A nanobody against a CopG family transcriptional regulator

The surface covered by the nanobody was a largely acidic stretch of helices and adjoining strands, with a patch of nonpolar side chains among the charges. Its owner was a CopG family transcriptional regulator from a Betaproteobacteria bacterium. All structures and binding outcomes here were computed, and none came from an assay.

Target sequence: MNIGYVALTIPDDVVTWINGHFREIDRATAIGLLEDAVDEWDKPVEARLLRCLVIGARGDIDRLSDLVEELRIDNEDVILSGEYESRGGDLVKVRDLNEPLGDS

Starting nanobody: QVQLVESGGGLVQPGGSLRLSCAASGFTLGNFFNSWVRQAPGEGFEWVSSILKSGRTIDGDSAKGRFTTSRDDAKNTLYLQMSNLQPEDTGVYYCATEELEDGELKLYSWGQGTQVTVSS

Predicted structure:
């Protein structure tokens, strides 16, 4: 796969995250799942949603596939999965994924 | 006209089971995030679990392994199946619905609660 072509479709921070958090055998599949999701929508998929997908998947390719299918139904489940976590007996927002990954 | 009504609470012995229900009217549960929240006497609220619009659940630490949240879209009803109940599970159980607004979960509706008492 041409890295320049992927950069035109999938943001660099998302690609870097995949390379750092998914098993090597799964990385091409993960990128392909995101590219297919982007190609199937009537509108450009926001970088936020792509970040939520890979964060929510937690390095699990089957979970990423499930989240991509959820995006076709409703993007708010995907946003919740990427931006919220259980902390201290509460469900709280822990990330703003309008910001690039890696800023923690 | 929006309403959530919890039911199914009661007195149960330690180790017992209960199934709570939350019937919604005036809106469709599946268009929102739905949660169970509880409050022990004299304590703050504790989030128990949530169910997403897709039907996937997110469980709090108190729920893992013992409680199962489900939603029946045809009946517009949320359920909490509780098993292996212990005295520390005593409290008032509420169902709540939330929506994302500008990236933040905001309360849409909140029930009046149903009492669960676990005692010998």
């Amino acid at each position: 796969m041409n890295i320049g072509y992927v950069a035109l479709t999938i943001p660099d921070d998302v690609v870097t995250w995949i390379n750092g958090h998914f098993r090597e055998i799964d990385r091409a599949t993960a990128i392909g799942l995101l590219e297919d999701a982007v190609d199937e929508w009537d509108k450009p998929v926001e970088a936020r949603l792509l970040r939520c997908l890979v964060i929510g998947a937690r390095g699990d390719i089957d979970r990423l596939s499930d989240l991509v299918e959820e995006l076709r139904i409703d993007n708010e489940d995907v946003i919740l999965s990427g931006e919220y976590e259980s902390r201290g007996g509460d469900l709280v927002k822990v990330r703003d994924l309008n910001e690039p990954l890696g800023d923690s | 006209q929006v309403q959530l009504v919890e039911s199914g609470g009661g007195l149960v012995q330690p180790g017992g089971s209960l199934r709570l229900s939350c019937a919604a009217s005036g809106f469709t549960l599946g268009n929102f995030f739905n949660s169970w929240v509880r409050q022990a006497p004299g304590e703050g609220f504790e989030w128990v679990s949530s169910i997403l619009k897709s039907g996937r659940t997110i469980d709090g630490d108190s729920a893992k392994g013992r409680f199962t949240t489900s939603r029946d879209d045809a009946k517009n009803t949320l359920y909490l199946q509780m098993s292996n109940l212990q005295p520390e599970d005593t409290g008032v159980y509420y169902c709540a619905t939330e929506e994302l607004e500008d990236g933040e979960l905001k309360l849409y509706s909140w029930g009046q609660g149903t009492q669960v008492t676990v005692s010998s």

Numbering ran sequentially along each chain, with no antibody scheme. At the start, the binder's CDR2 loop faced target E70, D74, E76 and D77, its CDR3 lay against target I79, L80 and Y84, and its framework W47 covered target S86, D90 and L91. Each trial edited the parent sequence, meaning the best design up to that point.

The first trial was S50G+S54T, and the computed call was better binding. Both edits lay in CDR2. G50 gave up a faint contact with target L91, while T54 kept serine's hydrogen bonds to target D77 and its contact with E70. Binder F33 shifted from target E76 and D77 toward L91, perhaps a better partner for a nonpolar ring. The pair entered the parent sequence.

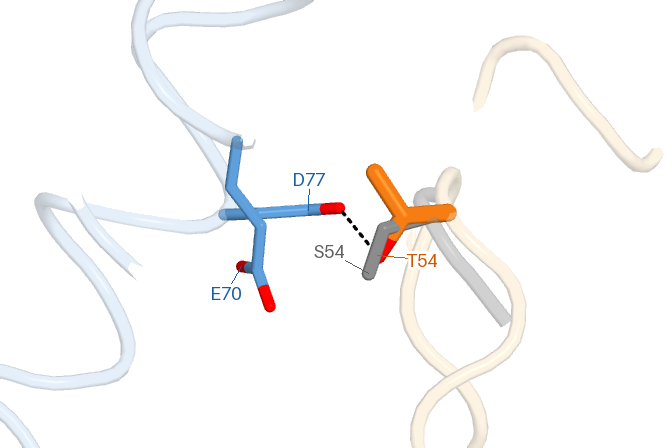
S54T beside target E70 and D77, with the old side chain gray, the new one orange and target residues blue. Each close-up shows one of several predicted models, with close polar atoms joined by dashes; some don't hold up in repeat predictions, and the text doesn't count them.

Were the binder to take on G30S+G50S+I58F, the predicted result would be a loss of binding. S30 in CDR1 made no lasting contact, S50 again grazed target L91, and F58 in CDR2 reached target L80 and S81. These added contacts did not explain the loss, and the edits were dropped.

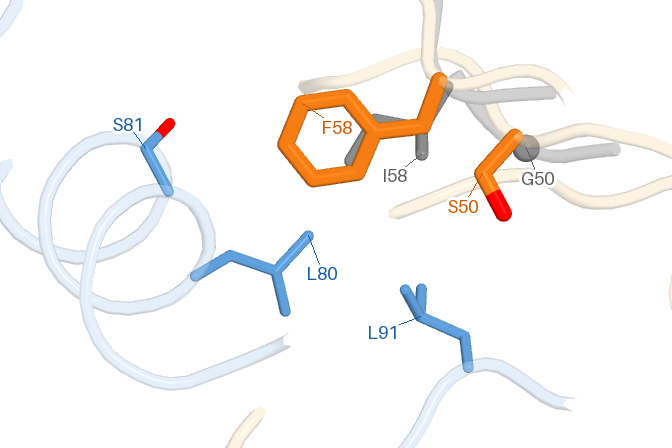
I58F and G50S with target L80, S81 and L91.

Per the model, T54L+E99R probably boosted affinity. L54 surrendered a side-chain hydrogen bond to target D77 but kept the backbone one, and added nonpolar contact with I73. R99 in CDR3 had no steady partner, though exchanging an acid for a base may have suited the acidic surface. Both edits were carried forward.

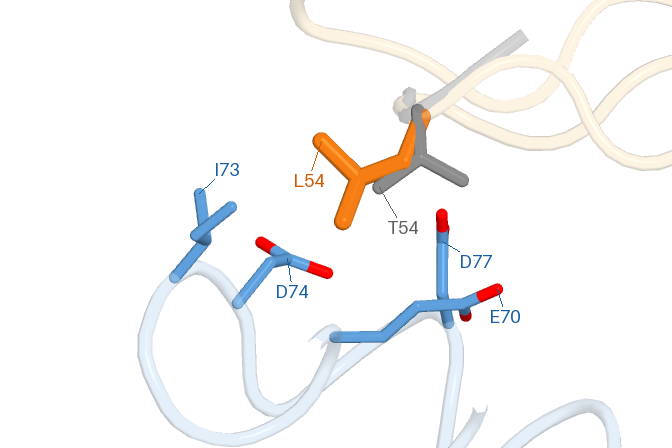
T54L with target E70, I73, D74 and D77.

The short version for L100D was that predicted binding likely worsened. This CDR3 leucine had nestled against target E76, I79, L80 and Y84, whereas aspartate left L80 and only brushed the rest. A short, charged group presumably fitted poorly in a greasy site bordered by an acid. Leucine stayed.

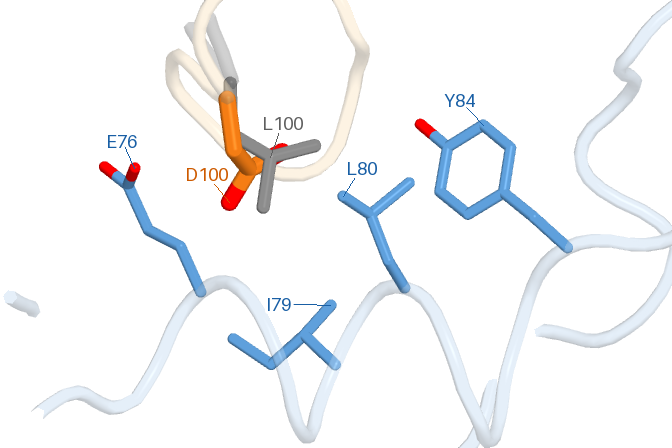
L100D with target E76, I79, L80 and Y84.

The F33M+L54I+L105F variant was modelled as a far weaker binder than the parent sequence. Binder F33 in CDR1 had touched target L80 and L91, L54 had touched E70 and I73, and L105 in CDR3 had touched L80 and Y84. The variant could not be placed reliably on the target, so it was discarded with no single edit to blame.

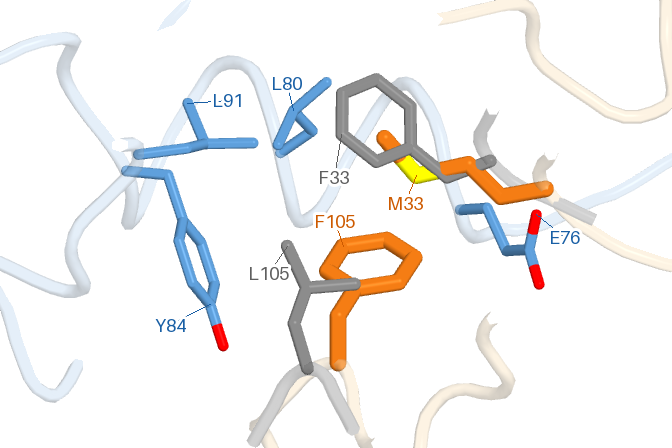
L105F and F33M with target E76, L80, Y84 and L91.

It seemed that F33G left predicted affinity far lower. Glycine removed the ring that had covered target L80 and L91, and again no dependable binding arrangement emerged. Having no side chain here may have left a gap or loosened CDR1. The edit was rejected.

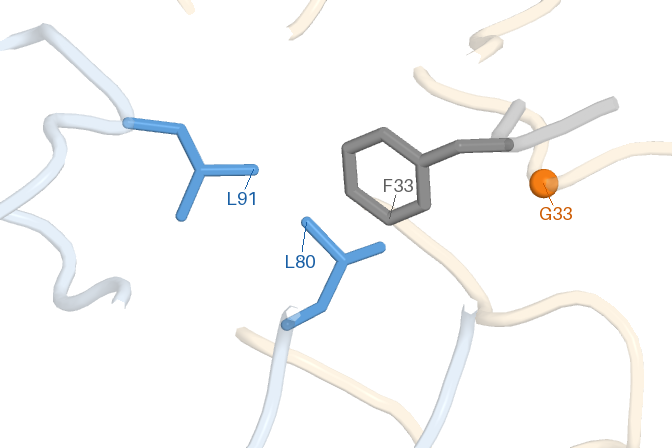
F33G with target L80 and L91.

For L52I+L54F, the computed call was worse binding. I52 in CDR2 still met target D77 but lost L80, possibly because isoleucine branches closer to the backbone. F54 kept leucine's partners and lay against D77 too. Binder R99 gained a salt bridge to target E76, but other contacts fell away, and neither edit was kept.

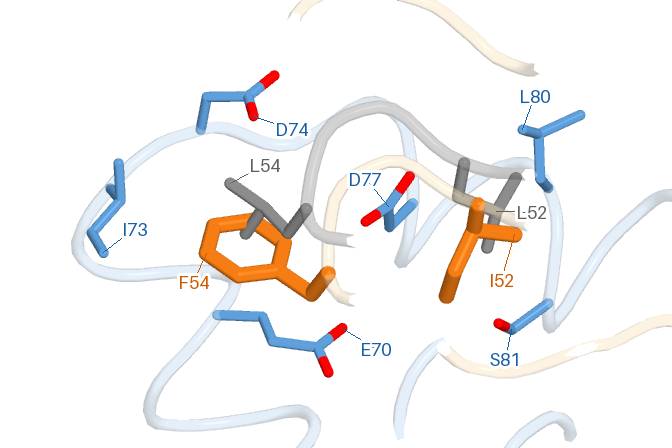
L54F and L52I with target E70, I73, D77 and L80.

Had the binder taken on F33T+I58M+G103D, the expected result would have been improved binding. T33 only skimmed target E76 and L80, while M58 settled against L91, which isoleucine had scarcely reached. In CDR3, D103 traded backbone hydrogen bonds to target Y84 and K93 for a salt bridge with R48. These gains may have offset the missing ring, and all three edits joined the parent sequence.

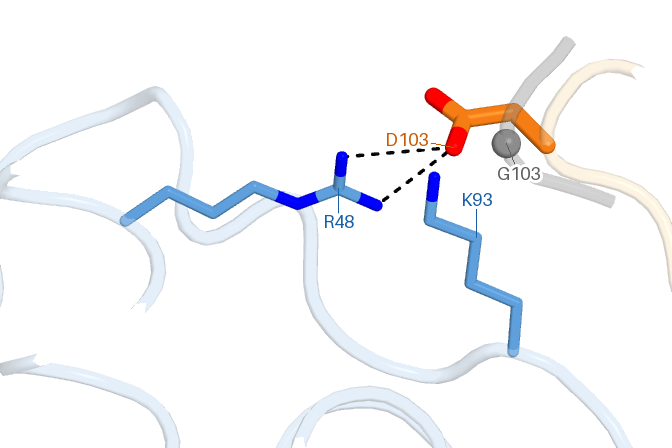
G103D with target R48 and K93.

According to the model, D59N+L105I probably lowered affinity. N59 in CDR2 grazed target S86 as aspartate had, and I105 retained leucine's contacts with target L80, Y84 and L91. The contacts offered no explanation, and the pair was set aside.

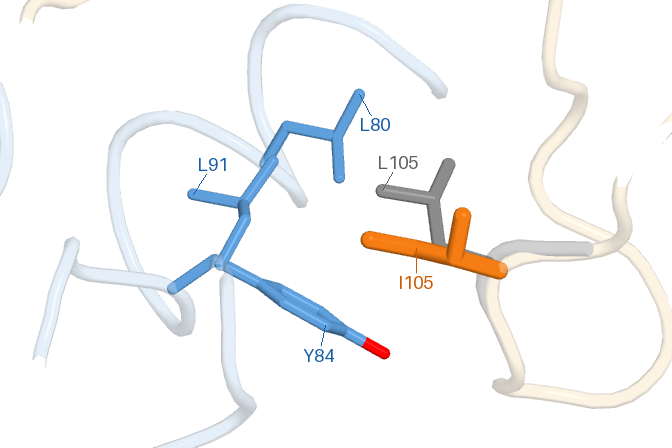
L105I with target L80, Y84 and L91.

The short version for L54S+D103G was a large predicted drop in binding. S54 formed hydrogen bonds to target E70 and D77 but lost I73, and G103 exchanged the salt bridge with target R48 for a backbone hydrogen bond to Y84. The new bonds apparently could not replace nonpolar bulk and a charge pair together. Both edits were dropped.

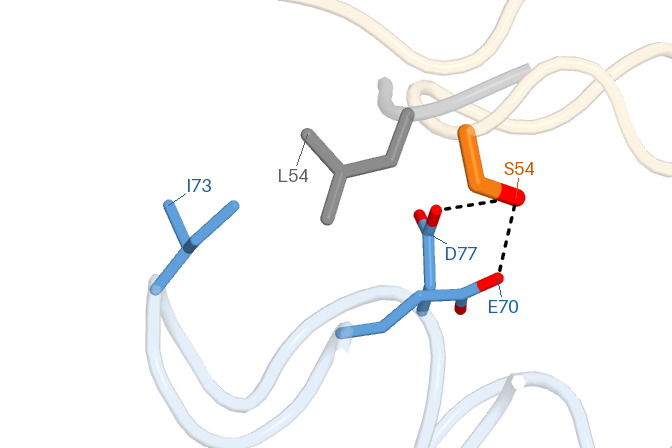
L54S with target E70, I73 and D77.

Built from the same parent sequence, L52S+D59E+R99K was predicted to be much the weaker binder. It docked differently, with S52 hydrogen-bonded to target E35, the backbone of E59 bonded to target R27, and K99 without a steady partner. Losing leucine's hold on target D77 and L80 may have unseated it. The variant was abandoned.

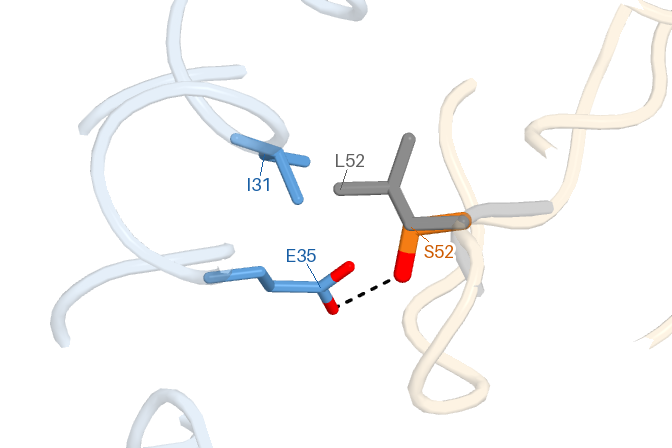
L52S with target I31 and E35, the old binder laid onto the new pose.

It appeared that R56Y left predicted affinity higher. The CDR2 arginine had formed a salt bridge with target E70 but sat close to the like-charged R63. Tyrosine lay against target R63 and D66 and hydrogen-bonded to D66, while binder K53 took up the bridge to E70. Relief of repulsion plausibly helped, and Y56 passed into the parent sequence.

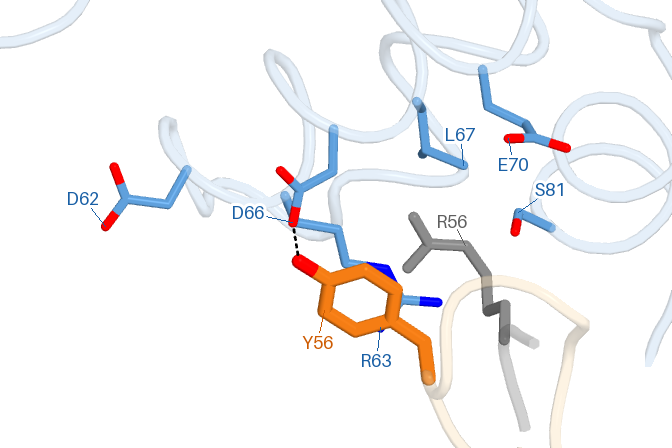
R56Y with target R63, D66, L67 and E70.

L54S+Y56R+L107P drew a computed call of worse binding. S54 lost the contacts that leucine now made with target D66 and L67, R56 put a positive charge back beside target R63, and P107 in CDR3 had no steady contact. Binder K53 also lost its bridge to target E70. None of the three was kept.

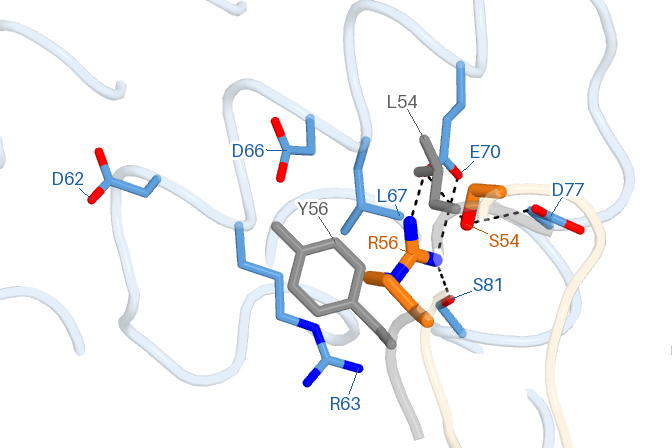
L54S and Y56R with target R63, D66, L67, E70 and D77.

Were the binder to adopt L54M+D103Y, predicted binding would fall. M54 preserved leucine's partners, but Y103 merely rested against target R48, where aspartate had by now bridged both R48 and K93. The lost charge pairs were a plausible cause, though methionine could not be cleared. The parent sequence stood.

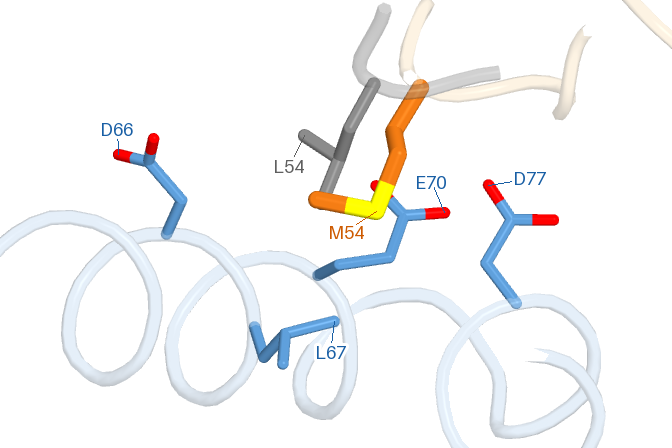
L54M with target D66, L67, E70 and D77.

Per the model, L54P+Y56S+D59K probably cut affinity sharply, and no trustworthy complex was obtained. Proline lacks the backbone NH that may have bonded to target D77, and serine lacks the ring that had met R63 and D66. Binder position 59 had only brushed target S86. The set was rejected.

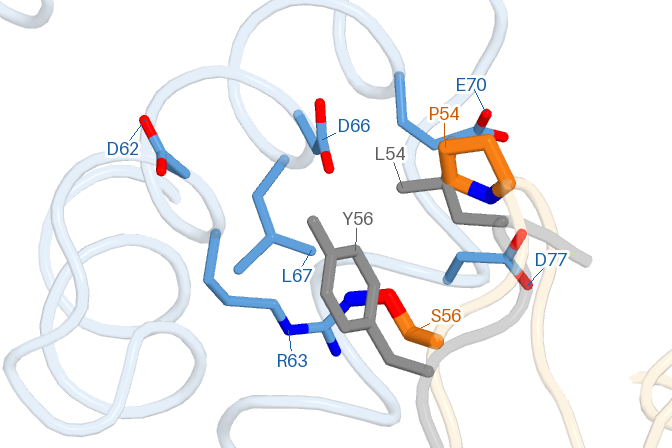
L54P and Y56S with target R63, D66, L67 and D77.

In short, L52V+K53I+D59L was predicted to bind far worse. V52 and L59 kept their predecessors' contacts, but I53 forfeited salt bridges to target E70, D74 and E76. Removing the lysine from this acidic cluster was the likeliest cause, though it was not tested alone. These edits were dropped.

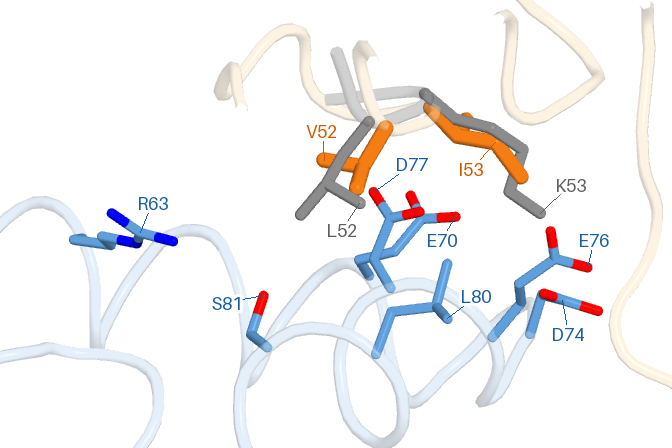
K53I and L52V with target E70, D74, E76, D77 and L80.

Against the parent sequence, T33H+L52V+L100F was modelled as the weaker binder. H33 added contact with target E76 and a hydrogen bond to D77, and V52 kept leucine's partners. F100 covered the same patch as leucine but lost the backbone hydrogen bond to target E76, and binder M58 left target L91. The rings may have crowded the interface, and the variant was not kept.

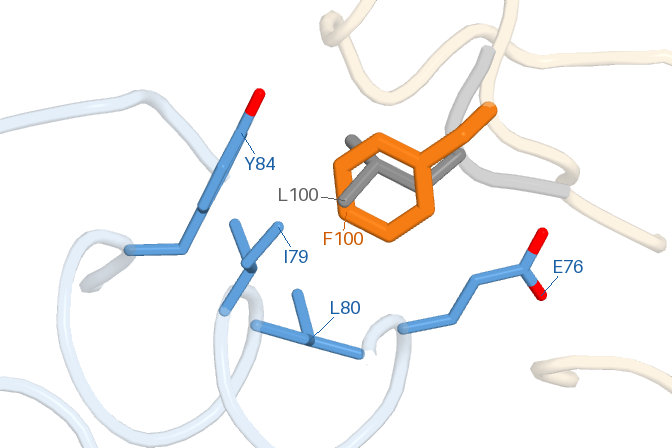
L100F with target E76, I79, L80 and Y84.

It seemed that L54S alone left predicted affinity lower. Serine gained a side-chain hydrogen bond to target D77 but gave up D66 and L67, and binder K53 lost its bridge to target E70. Leucine's bulk thus appeared to fill space and help position its neighbor, and it was retained.

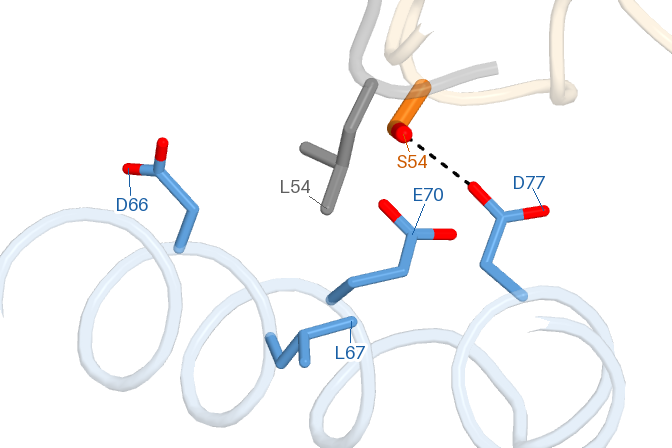
L54S with target D66, L67, E70 and D77.

The best design overall carried F33T+S50G+S54L+R56Y+I58M+E99R+G103D. It had a confidently modelled interface and was predicted to bind far better than the starting nanobody.

Final sequence: QVQLVESGGGLVQPGGSLRLSCAASGFTLGNFTNSWVRQAPGEGFEWVSGILKLGYTMDGDSAKGRFTTSRDDAKNTLYLQMSNLQPEDTGVYYCATERLEDDELKLYSWGQGTQVTVSS

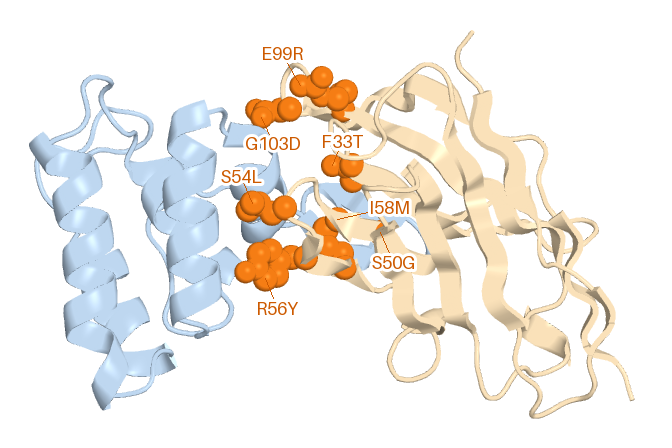
The final complex, with the target pale blue, the binder pale orange and the side chains that differ from the start as orange spheres.

The predictions favored nonpolar cover for target I79, L80, Y84 and L91, supplied by binder leucines 52, 100 and 105 together with W47 and M58. Along the helices, they favored leucine at binder position 54, with its backbone bonded to target D77, and tyrosine at 56 beside target R63 and D66. Charges appeared best placed locally, with binder K53 among target E70, D74 and E76, and binder D103 near target R48 and K93, although neither was varied alone.

The clearest things to avoid in the binder, each predicted from a single edit, were glycine at 33, where threonine was tolerated, serine at 54, arginine at 56 and aspartate at 100. Even conservative replacements of the interface leucines appeared only in designs predicted to bind worse, though always alongside other edits.